The starting design is a nanobody that lies across one face of a CRM domain-containing protein from Desulfobulbaceae, engaging it with all three CDR loops and part of its framework. Every structure here is a computed model, and every effect on binding comes from calculation rather than experiment.

Target sequence: MTTKQKTLSSKQIRYLRSLGHHLVPVAMVGQHGMTKEVLDAVKAVLASHELIKVKIQNTASLERHEAAEALAAKTGAALVQVIGRSVLLFKANKDIRPDKRIALP

Starting nanobody: QVQLVESGGGLVQAGGSLRLSCTASGRTSDIDLVAWFRQAPGKEREFLATVVFGTDFTYYMDSVKGRFTISRDKGKNTVYLQMDSLKPEDTAVYYCTALVQTRRILQYWGQGTQVTVSS

Predicted structure:
């Protein structure tokens, strides 16, 4: 069951952007677009990390903003930022240790 | 608080194989995932593969899928990258990175290991 991320405030988005600024992508949307394999990969990483960066390769068929919005919707994450071809996603996970969770302002 | 050391690089002929190791020390129990990257001279660092700790889920870039395999030995705190059917285009410095989420997000990198594939 996929839990949808609540809408984030502007303050919360700015905070998450600052946390994620130096992250490198750990998953990628390639030339074949938003396949089940890609969605499963992003969901699997989000299950361990509340804030991740995903790269949209320039060879992907989808426009980067469309891809970012679709990725967030299909994984139940909030879209925090699109810079260039990098997408920052956040999904709170109440099943991980409290001391590992990101404390939103 | 986490240190990563890559090893296993070297010179190999095209079509050959190498196995890289990424050994973690320090507070390794907090590591959430490990990924492999490479960087050829004059190019940007390229993502290759990820293994998610806990579930052992793996994910590969299309360019290496079928040729490279990421795996881990939990007892040795080591993640491997098995590289088969190597091509001259695979020549690069290979890096591993570990992500640790606490209330902050921490990312650690090794110093890299050189892989050179001759034709």
């Amino acid at each position: 069951m996929t839990t949808k991320q609540k809408t984030l405030s502007s303050k919360q988005i700015r905070y998450l952007r600052s946390l994620g600024h130096h992250l490198v992508p750990v998953a990628m949307v390639g030339q074949h677009g938003m396949t089940k394999e890609v969605l499963d990969a992003v969901k699997a990483v989000l299950a361990s990390h509340e804030l991740i960066k995903v790269k949209i390769q320039n060879t992907a068929s989808l426009e980067r903003h469309e891809a970012a919005e679709a990725l967030a919707a299909k994984t139940g994450a909030a879209l925090v930022q699109v810079i260039g071809r990098s997408v920052l996603l956040f999904k709170a996970n109440k099943d991980i240790r409290p001391d590992k969770r990101i404390a939103l302002p | 608080q986490v240190q990563l050391v890559e090893s296993g690089g070297g010179l190999v002929q095209a079509g050959g194989s190498l196995r890289l190791s990424c050994t973690a020390s320090g507070r390794t129990s907090d590591i959430d995932l490990v990924a492999w990257f490479r960087q050829a001279p004059g190019k940007e660092r390229e993502f290759l593969a990820t293994v998610v700790f806990g579930t052992d889920f793996t994910y590969y870039m299309d360019s290496v899928k079928g040729r490279f395999t990421i795996s881990r030995d939990k007892g040795k705190n080591t993640v491997y990258l098995q590289m088969d059917s190597l091509k001259p285009e695979d020549t690069a410095v290979y890096y591993c990175t570990a992500l640790v989420q606490t209330r902050r997000i921490l990312q650690y990198w090794g110093q890299g290991t050189q892989v050179t594939v001759s034709s």

Residues are numbered sequentially along each chain, not by an antibody scheme. The binder's framework residues Phe37, Phe47 and Trp109 cover a hydrophobic stretch of the target formed by Val24, Val26 and Met28. CDR2 rests against the target helix bearing Ala41, Ala44 and Val45. CDR1 and CDR3 meet around target His49, and nearby the binder's Asp30 and Asp32 form salt bridges with target Arg97 and Lys100, respectively. Each mutant is built on, and compared with, the best design so far, called the reference.

We begin in CDR3 with p.Thr102Leu. The threonine only grazes the target from Asp99 to Ile102. No appreciable change in binding is predicted, so the reference stays. Leucine packs against target Asp99, while binder Ile105 loses touch with target Ile102. A hydrophobic side chain probably has little to gain beside an acidic one.

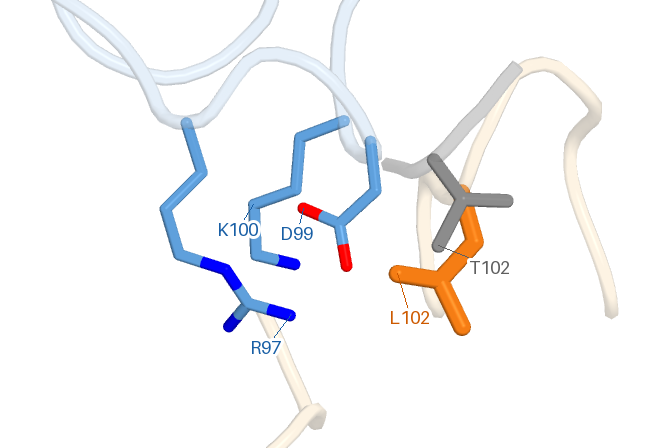
The site of p.Thr102Leu near target Arg97, Asp99 and Lys100, with the old side chain in gray, the new one in orange and target residues in blue. Dashes in these pictures mark polar contacts in a single prediction; the text goes by what most predictions agree on, which may be fewer bonds.

In CDR2, p.Thr50Lys replaces a threonine that hydrogen-bonds to the backbone of target Val26. The result is a large predicted loss. The mutant cannot be placed on the target with confidence, so any explanation is tentative: a long, charged lysine is probably hard to accommodate where a short hydroxyl side chain meets a largely nonpolar surface.

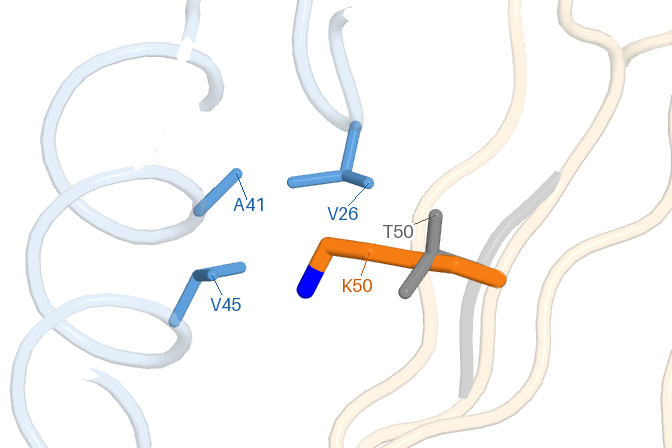
The p.Thr50Lys mutant laid onto the reference pose, with target Val26, Ala41 and Val45.

The substitution p.Leu99Phe alters a CDR3 leucine that rests on target His49. It is predicted to improve binding and becomes the reference. Phenylalanine now lies against target His22, Leu23 and Val24, and the nanobody shifts. Binder Ala35 gains contact with target Val24, binder Phe47 moves from target Val26 and Met28 to Val24 and Pro25, and binder Thr50 gives up its hydrogen bond. The broad ring plausibly covers this loop better than leucine can.

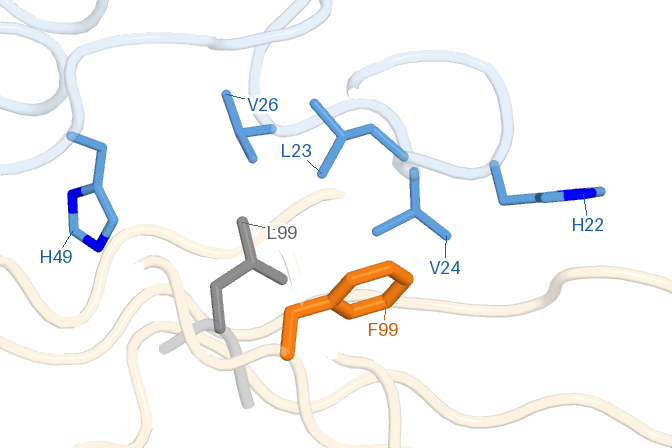
The site of p.Leu99Phe, with target His22, Leu23, Val24, Val26 and His49.

Binder Tyr59, in CDR2, now lies along the target from Pro25 to Met28 and also touches Lys55. With p.Tyr59Arg, the nanobody is expected to be a much weaker binder, and no reliable pose emerges. Arginine likely fails to reproduce the ring's packing, and its positive charge may be unwelcome near the target lysine.

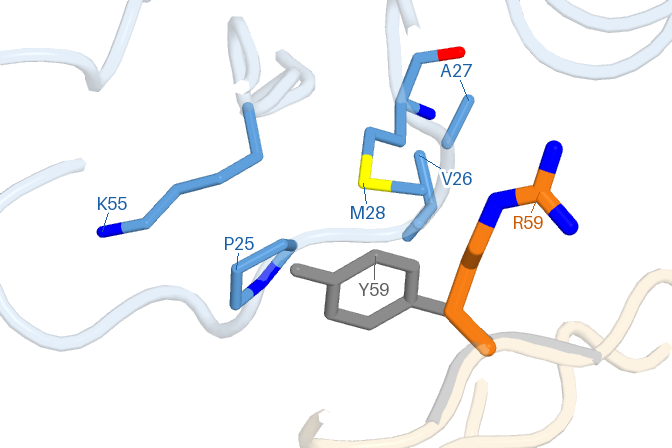
The p.Tyr59Arg mutant superimposed on the reference pose, with target Pro25 through Met28 and Lys55.

Next, p.Ile105Gly removes a CDR3 side chain that nestles among target Leu19, Leu23 and Leu51. This is predicted to impair binding severely. Glycine makes no lasting contact, and the pose shifts, returning binder Phe47 to target Val26 and Met28. The likely costs are an uncovered leucine cluster and a more flexible loop.

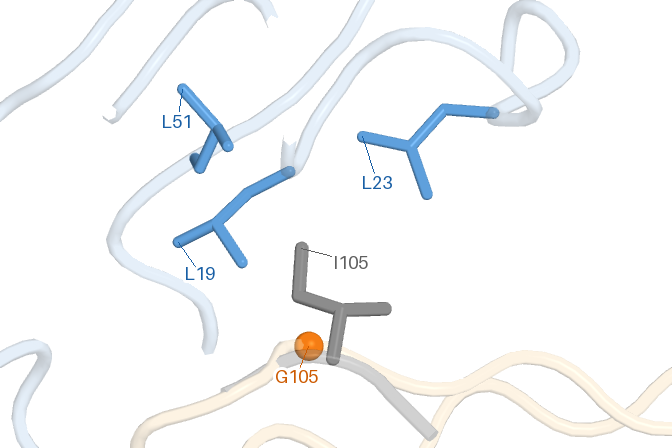
The site of p.Ile105Gly, with target Leu19, Leu23 and Leu51.

In CDR1, Asp32 packs against target His49, hydrogen-bonds to it through both backbone and side chain, and pairs with target Lys100. The mutant p.Asp32Pro is expected to bind about as well as the reference, which is kept. Proline retains only the packing. The pose adjusts, however: binder Asp30 switches its salt bridge from target Arg97 to Lys100, and binder Leu33 reaches target Val45. These changes may offset the lost polar bonds.

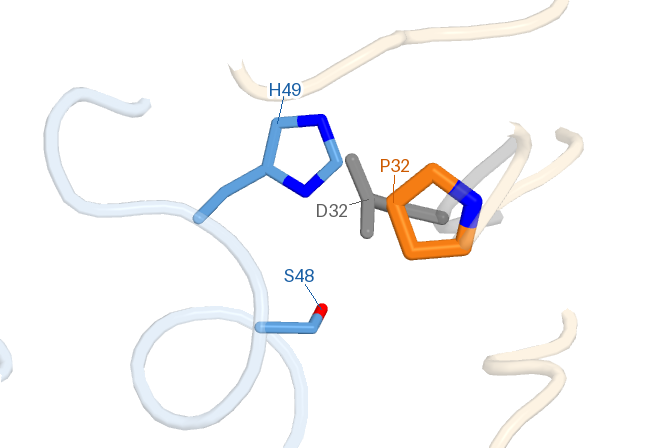
The site of p.Asp32Pro beside target Ser48 and His49, with the old binder laid onto the new pose.

The substitution p.Phe57Val shrinks a CDR2 residue that covers target Ala41, Ala44 and Val45. Predicted binding is essentially unchanged, and the phenylalanine stays. Valine touches only target Val45, while binder Gln101 adds a hydrogen bond to the backbone of target Lys100. The full ring appears dispensable on this helix.

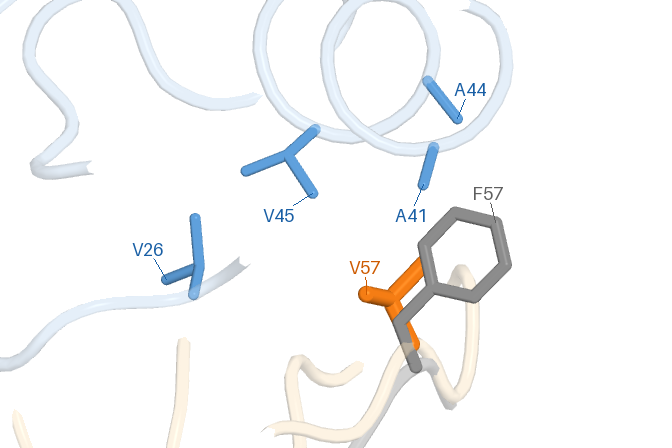
The site of p.Phe57Val, with target Val26, Ala41, Ala44 and Val45.

With p.Thr102Ser we return to the threonine that brushes the target from Asp99 to Ile102. The prediction is neutral and the reference stands. Serine makes the same glancing contacts. Together with the leucine mutant, this suggests that the position contributes little.

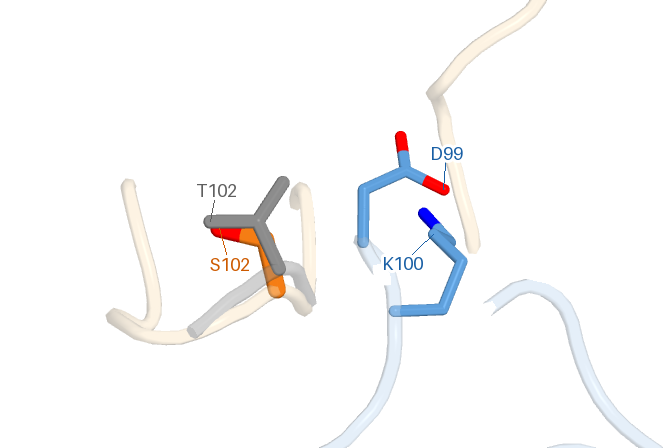
The site of p.Thr102Ser, with target Asp99 and Lys100.

The charge reversal p.Arg27Asp affects a CDR1 residue with no steady partner on the target. Neither a gain nor a loss is predicted, so it is not adopted. Aspartate also finds no partner. Target Arg97 is presumably too distant for the opposite charge to help.

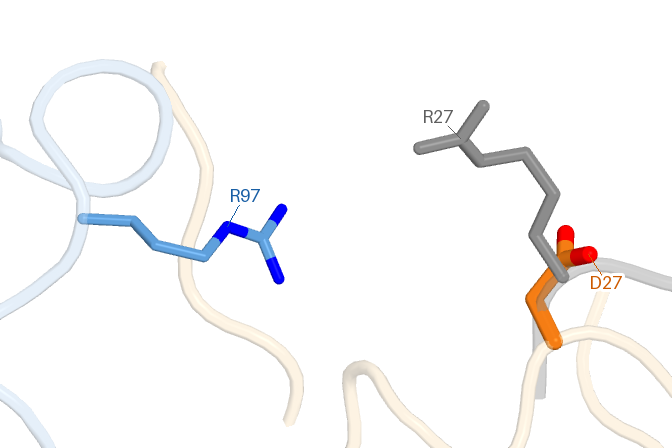
The site of p.Arg27Asp, with target Arg97.

In CDR3, p.Arg104Met exchanges an arginine that just reaches target Leu19. Expected binding stays about level, and the arginine is retained. Methionine touches the leucine just as lightly, and a hydrophobic side chain is unlikely to help unless it buries some surface.

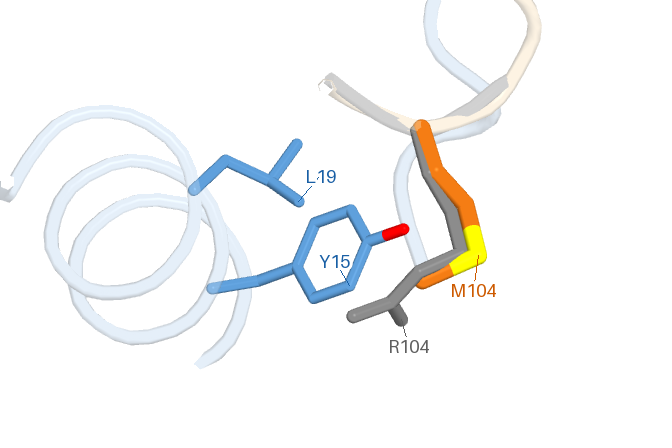
The site of p.Arg104Met, with target Tyr15 and Leu19.

The mutant p.Asp32Val revisits the aspartate that bonds with target His49 and Lys100. Here there is a large predicted loss. Valine keeps the packing and backbone hydrogen bond with the histidine, but loses the side-chain hydrogen bond and the salt bridge. The backbones of binder Asp30 and Gln101 also let go of target Lys100, although the glutamine's side chain gains a bond to that residue's backbone. Proline lacks the charge too, so the difference may be that binder Asp30 takes over the salt bridge only in the proline mutant.

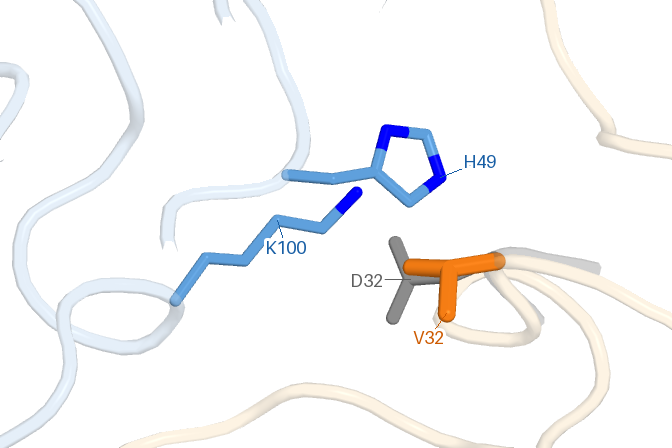
The site of p.Asp32Val, with target His49 and Lys100.

Back in CDR2, p.Phe57Arg replaces the ring lying over target Ala41, Ala44 and Val45. This mutant is expected to be a weaker binder. Arginine stays against the two alanines but misses the valine, and forms no salt bridge with nearby target Asp40. Since a binder valine is tolerated here, nonpolar character or contact with target Val45 seems to matter more than size.

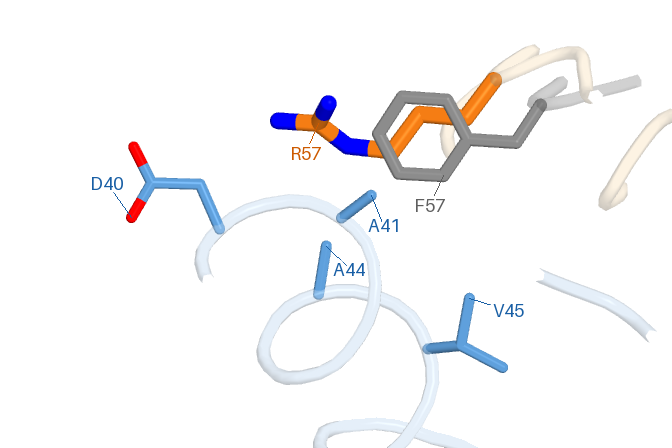
The site of p.Phe57Arg, with target Asp40, Ala41, Ala44 and Val45.

At the end of CDR1, p.Ala35Phe enlarges a small residue that sits against target Val24. The substitution is predicted to impair binding greatly, and the models give no dependable arrangement of the complex. There is probably no room for a ring where a methyl group already reaches the target.

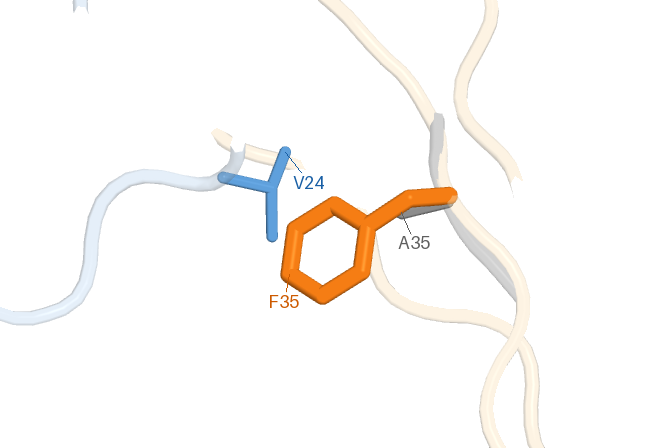
The p.Ala35Phe mutant laid onto the reference pose, with target Val24.

Binder Gln101, in CDR3, hydrogen-bonds to the backbone of target Glu50 and uses its own backbone to bond with target Lys100. For p.Gln101Asp the predicted loss is large, again without a trustworthy pose. Aspartate is shorter and lacks the amide that can donate a hydrogen bond to a backbone carbonyl. It would also bring a negative charge close to the target glutamate.

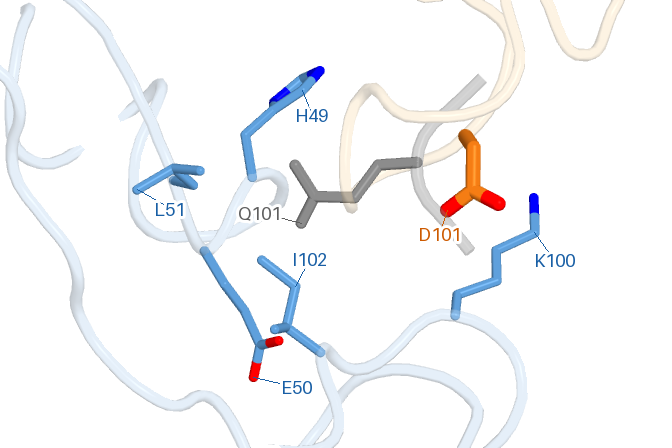
The p.Gln101Asp mutant superimposed on the reference pose, with target His49, Glu50, Leu51, Lys100 and Ile102.

The substitution p.Ile105Val trims one carbon from the side chain set among target Leu19, Leu23 and Leu51. It brings a predicted gain and is carried forward into the new reference. Valine keeps all three leucines and adds target Ile102. The pose shifts so that binder Phe47 returns to target Val26 and Met28 and binder Thr50 recovers its backbone hydrogen bond, while binder Ala35 leaves target Val24. Read alongside glycine, this suggests that the site needs a hydrophobic side chain, and that a compact one lets the rest of the nanobody settle better.

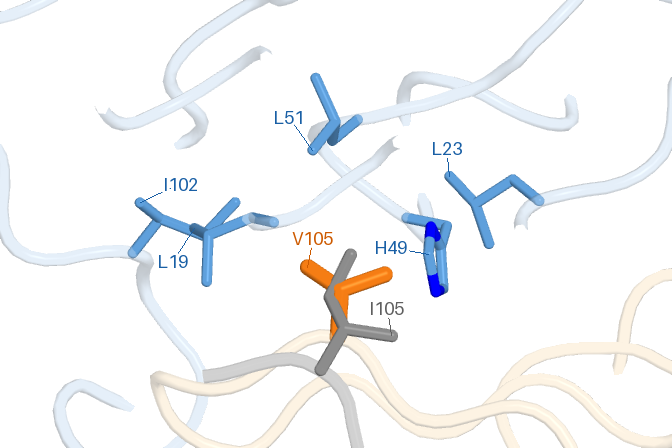
The site of p.Ile105Val, with target Leu19, Leu23, His49, Leu51 and Ile102.

In CDR2, p.Phe53Leu changes a residue that only skims target Ser48. The mutant is expected to be a stronger binder and takes over as the reference. Leucine itself has no steady contact with the target, so local packing does not explain the result. The effect may be indirect, since binder Leu33 gains contacts with target Val26 and His49, and binder Phe99 with target Val24.

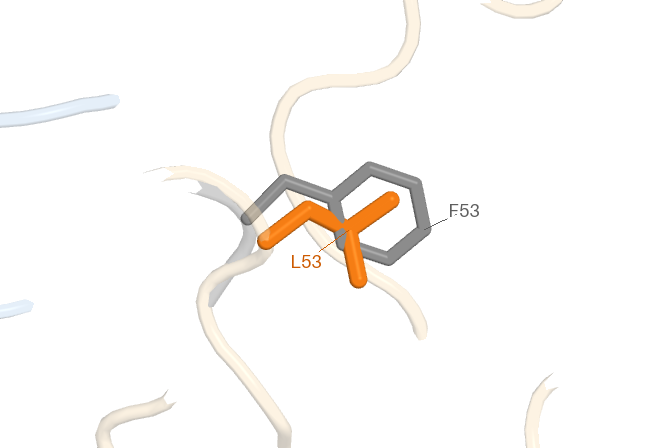
The site of p.Phe53Leu, with no target residue close enough to be drawn.

Next door, p.Gly54Ser adds a side chain where the glycine has no lasting target contact. Predicted binding hardly moves, so glycine remains. Serine lightly touches target Ser48 and binder Val52 gains target Ala44. Meanwhile binder Asp32 loses a backbone hydrogen bond to target Ser48, and binder Leu33 leaves target Val26. These small changes appear to cancel.

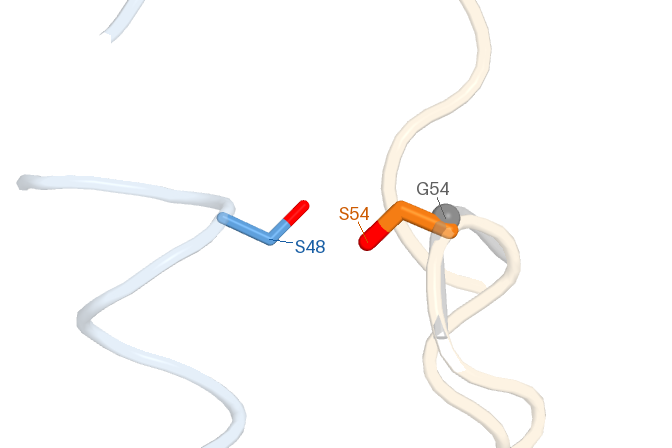
The site of p.Gly54Ser, with target Ser48.

In CDR3, p.Gln107Arg replaces a glutamine that hydrogen-bonds to the backbone of target Val24. A much weaker binder is expected. Arginine instead packs against and bonds with target His22, and the pose shifts. Binder Leu33 comes away from target Val26 and His49, and binder Asp30 ends up near the like-charged target Asp99. The new bond probably cannot repay the loss of a backbone anchor and the disturbance to CDR1.

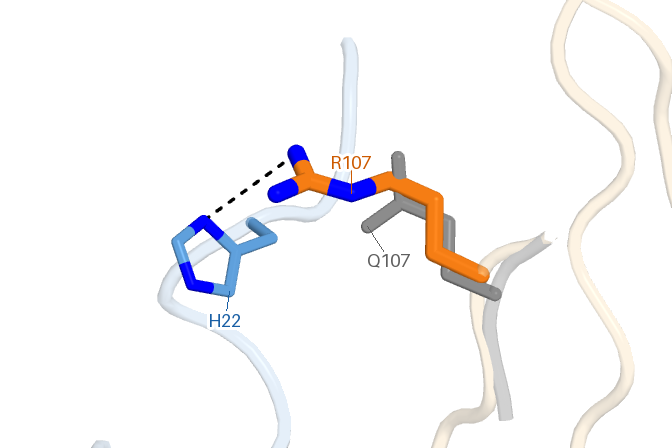
The site of p.Gln107Arg beside target His22, with the old binder laid onto the new pose.

The best design overall is therefore p.Phe53Leu + p.Leu99Phe + p.Ile105Val, which is predicted to bind far better than the start and has a confidently modelled interface.

Final nanobody: QVQLVESGGGLVQAGGSLRLSCTASGRTSDIDLVAWFRQAPGKEREFLATVVLGTDFTYYMDSVKGRFTISRDKGKNTVYLQMDSLKPEDTAVYYCTAFVQTRRVLQYWGQGTQVTVSS

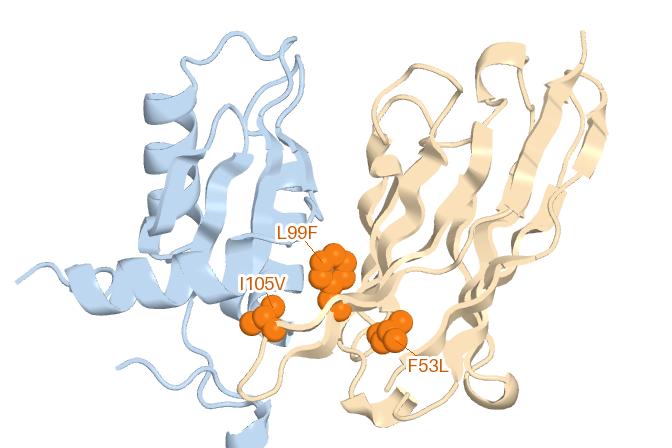
The whole final complex, with the target in pale blue, the binder in pale orange and the side chains that differ from the start as orange spheres.

For this target, the predictions favor a closely fitted hydrophobic center. They prefer phenylalanine at binder position 99, over target Leu23, Val24, Val26 and His49, and valine at binder position 105, in the leucine cluster. Binder Tyr59 is worth keeping along the strand around target Met28, as is a small residue at binder position 35. Binder position 57 accepts either of the nonpolar side chains examined, and leucine is preferred at 53, apparently for indirect reasons.

Around that center, the predictions favor neutral polar side chains that bond to the target's backbone: Thr50, Gln101 and Gln107 of the binder. They also favor an acidic CDR1 partner for target Lys100, supplied by binder Asp32 in the best design. Binder positions 27, 54, 102 and 104 are indifferent to the substitutions tried. The changes to avoid are positive charge at binder positions 50, 57, 59 and 107, aspartate at 101, bulk at 35, loss of the side chain at 105, and any change that leaves target Lys100 without its salt bridge.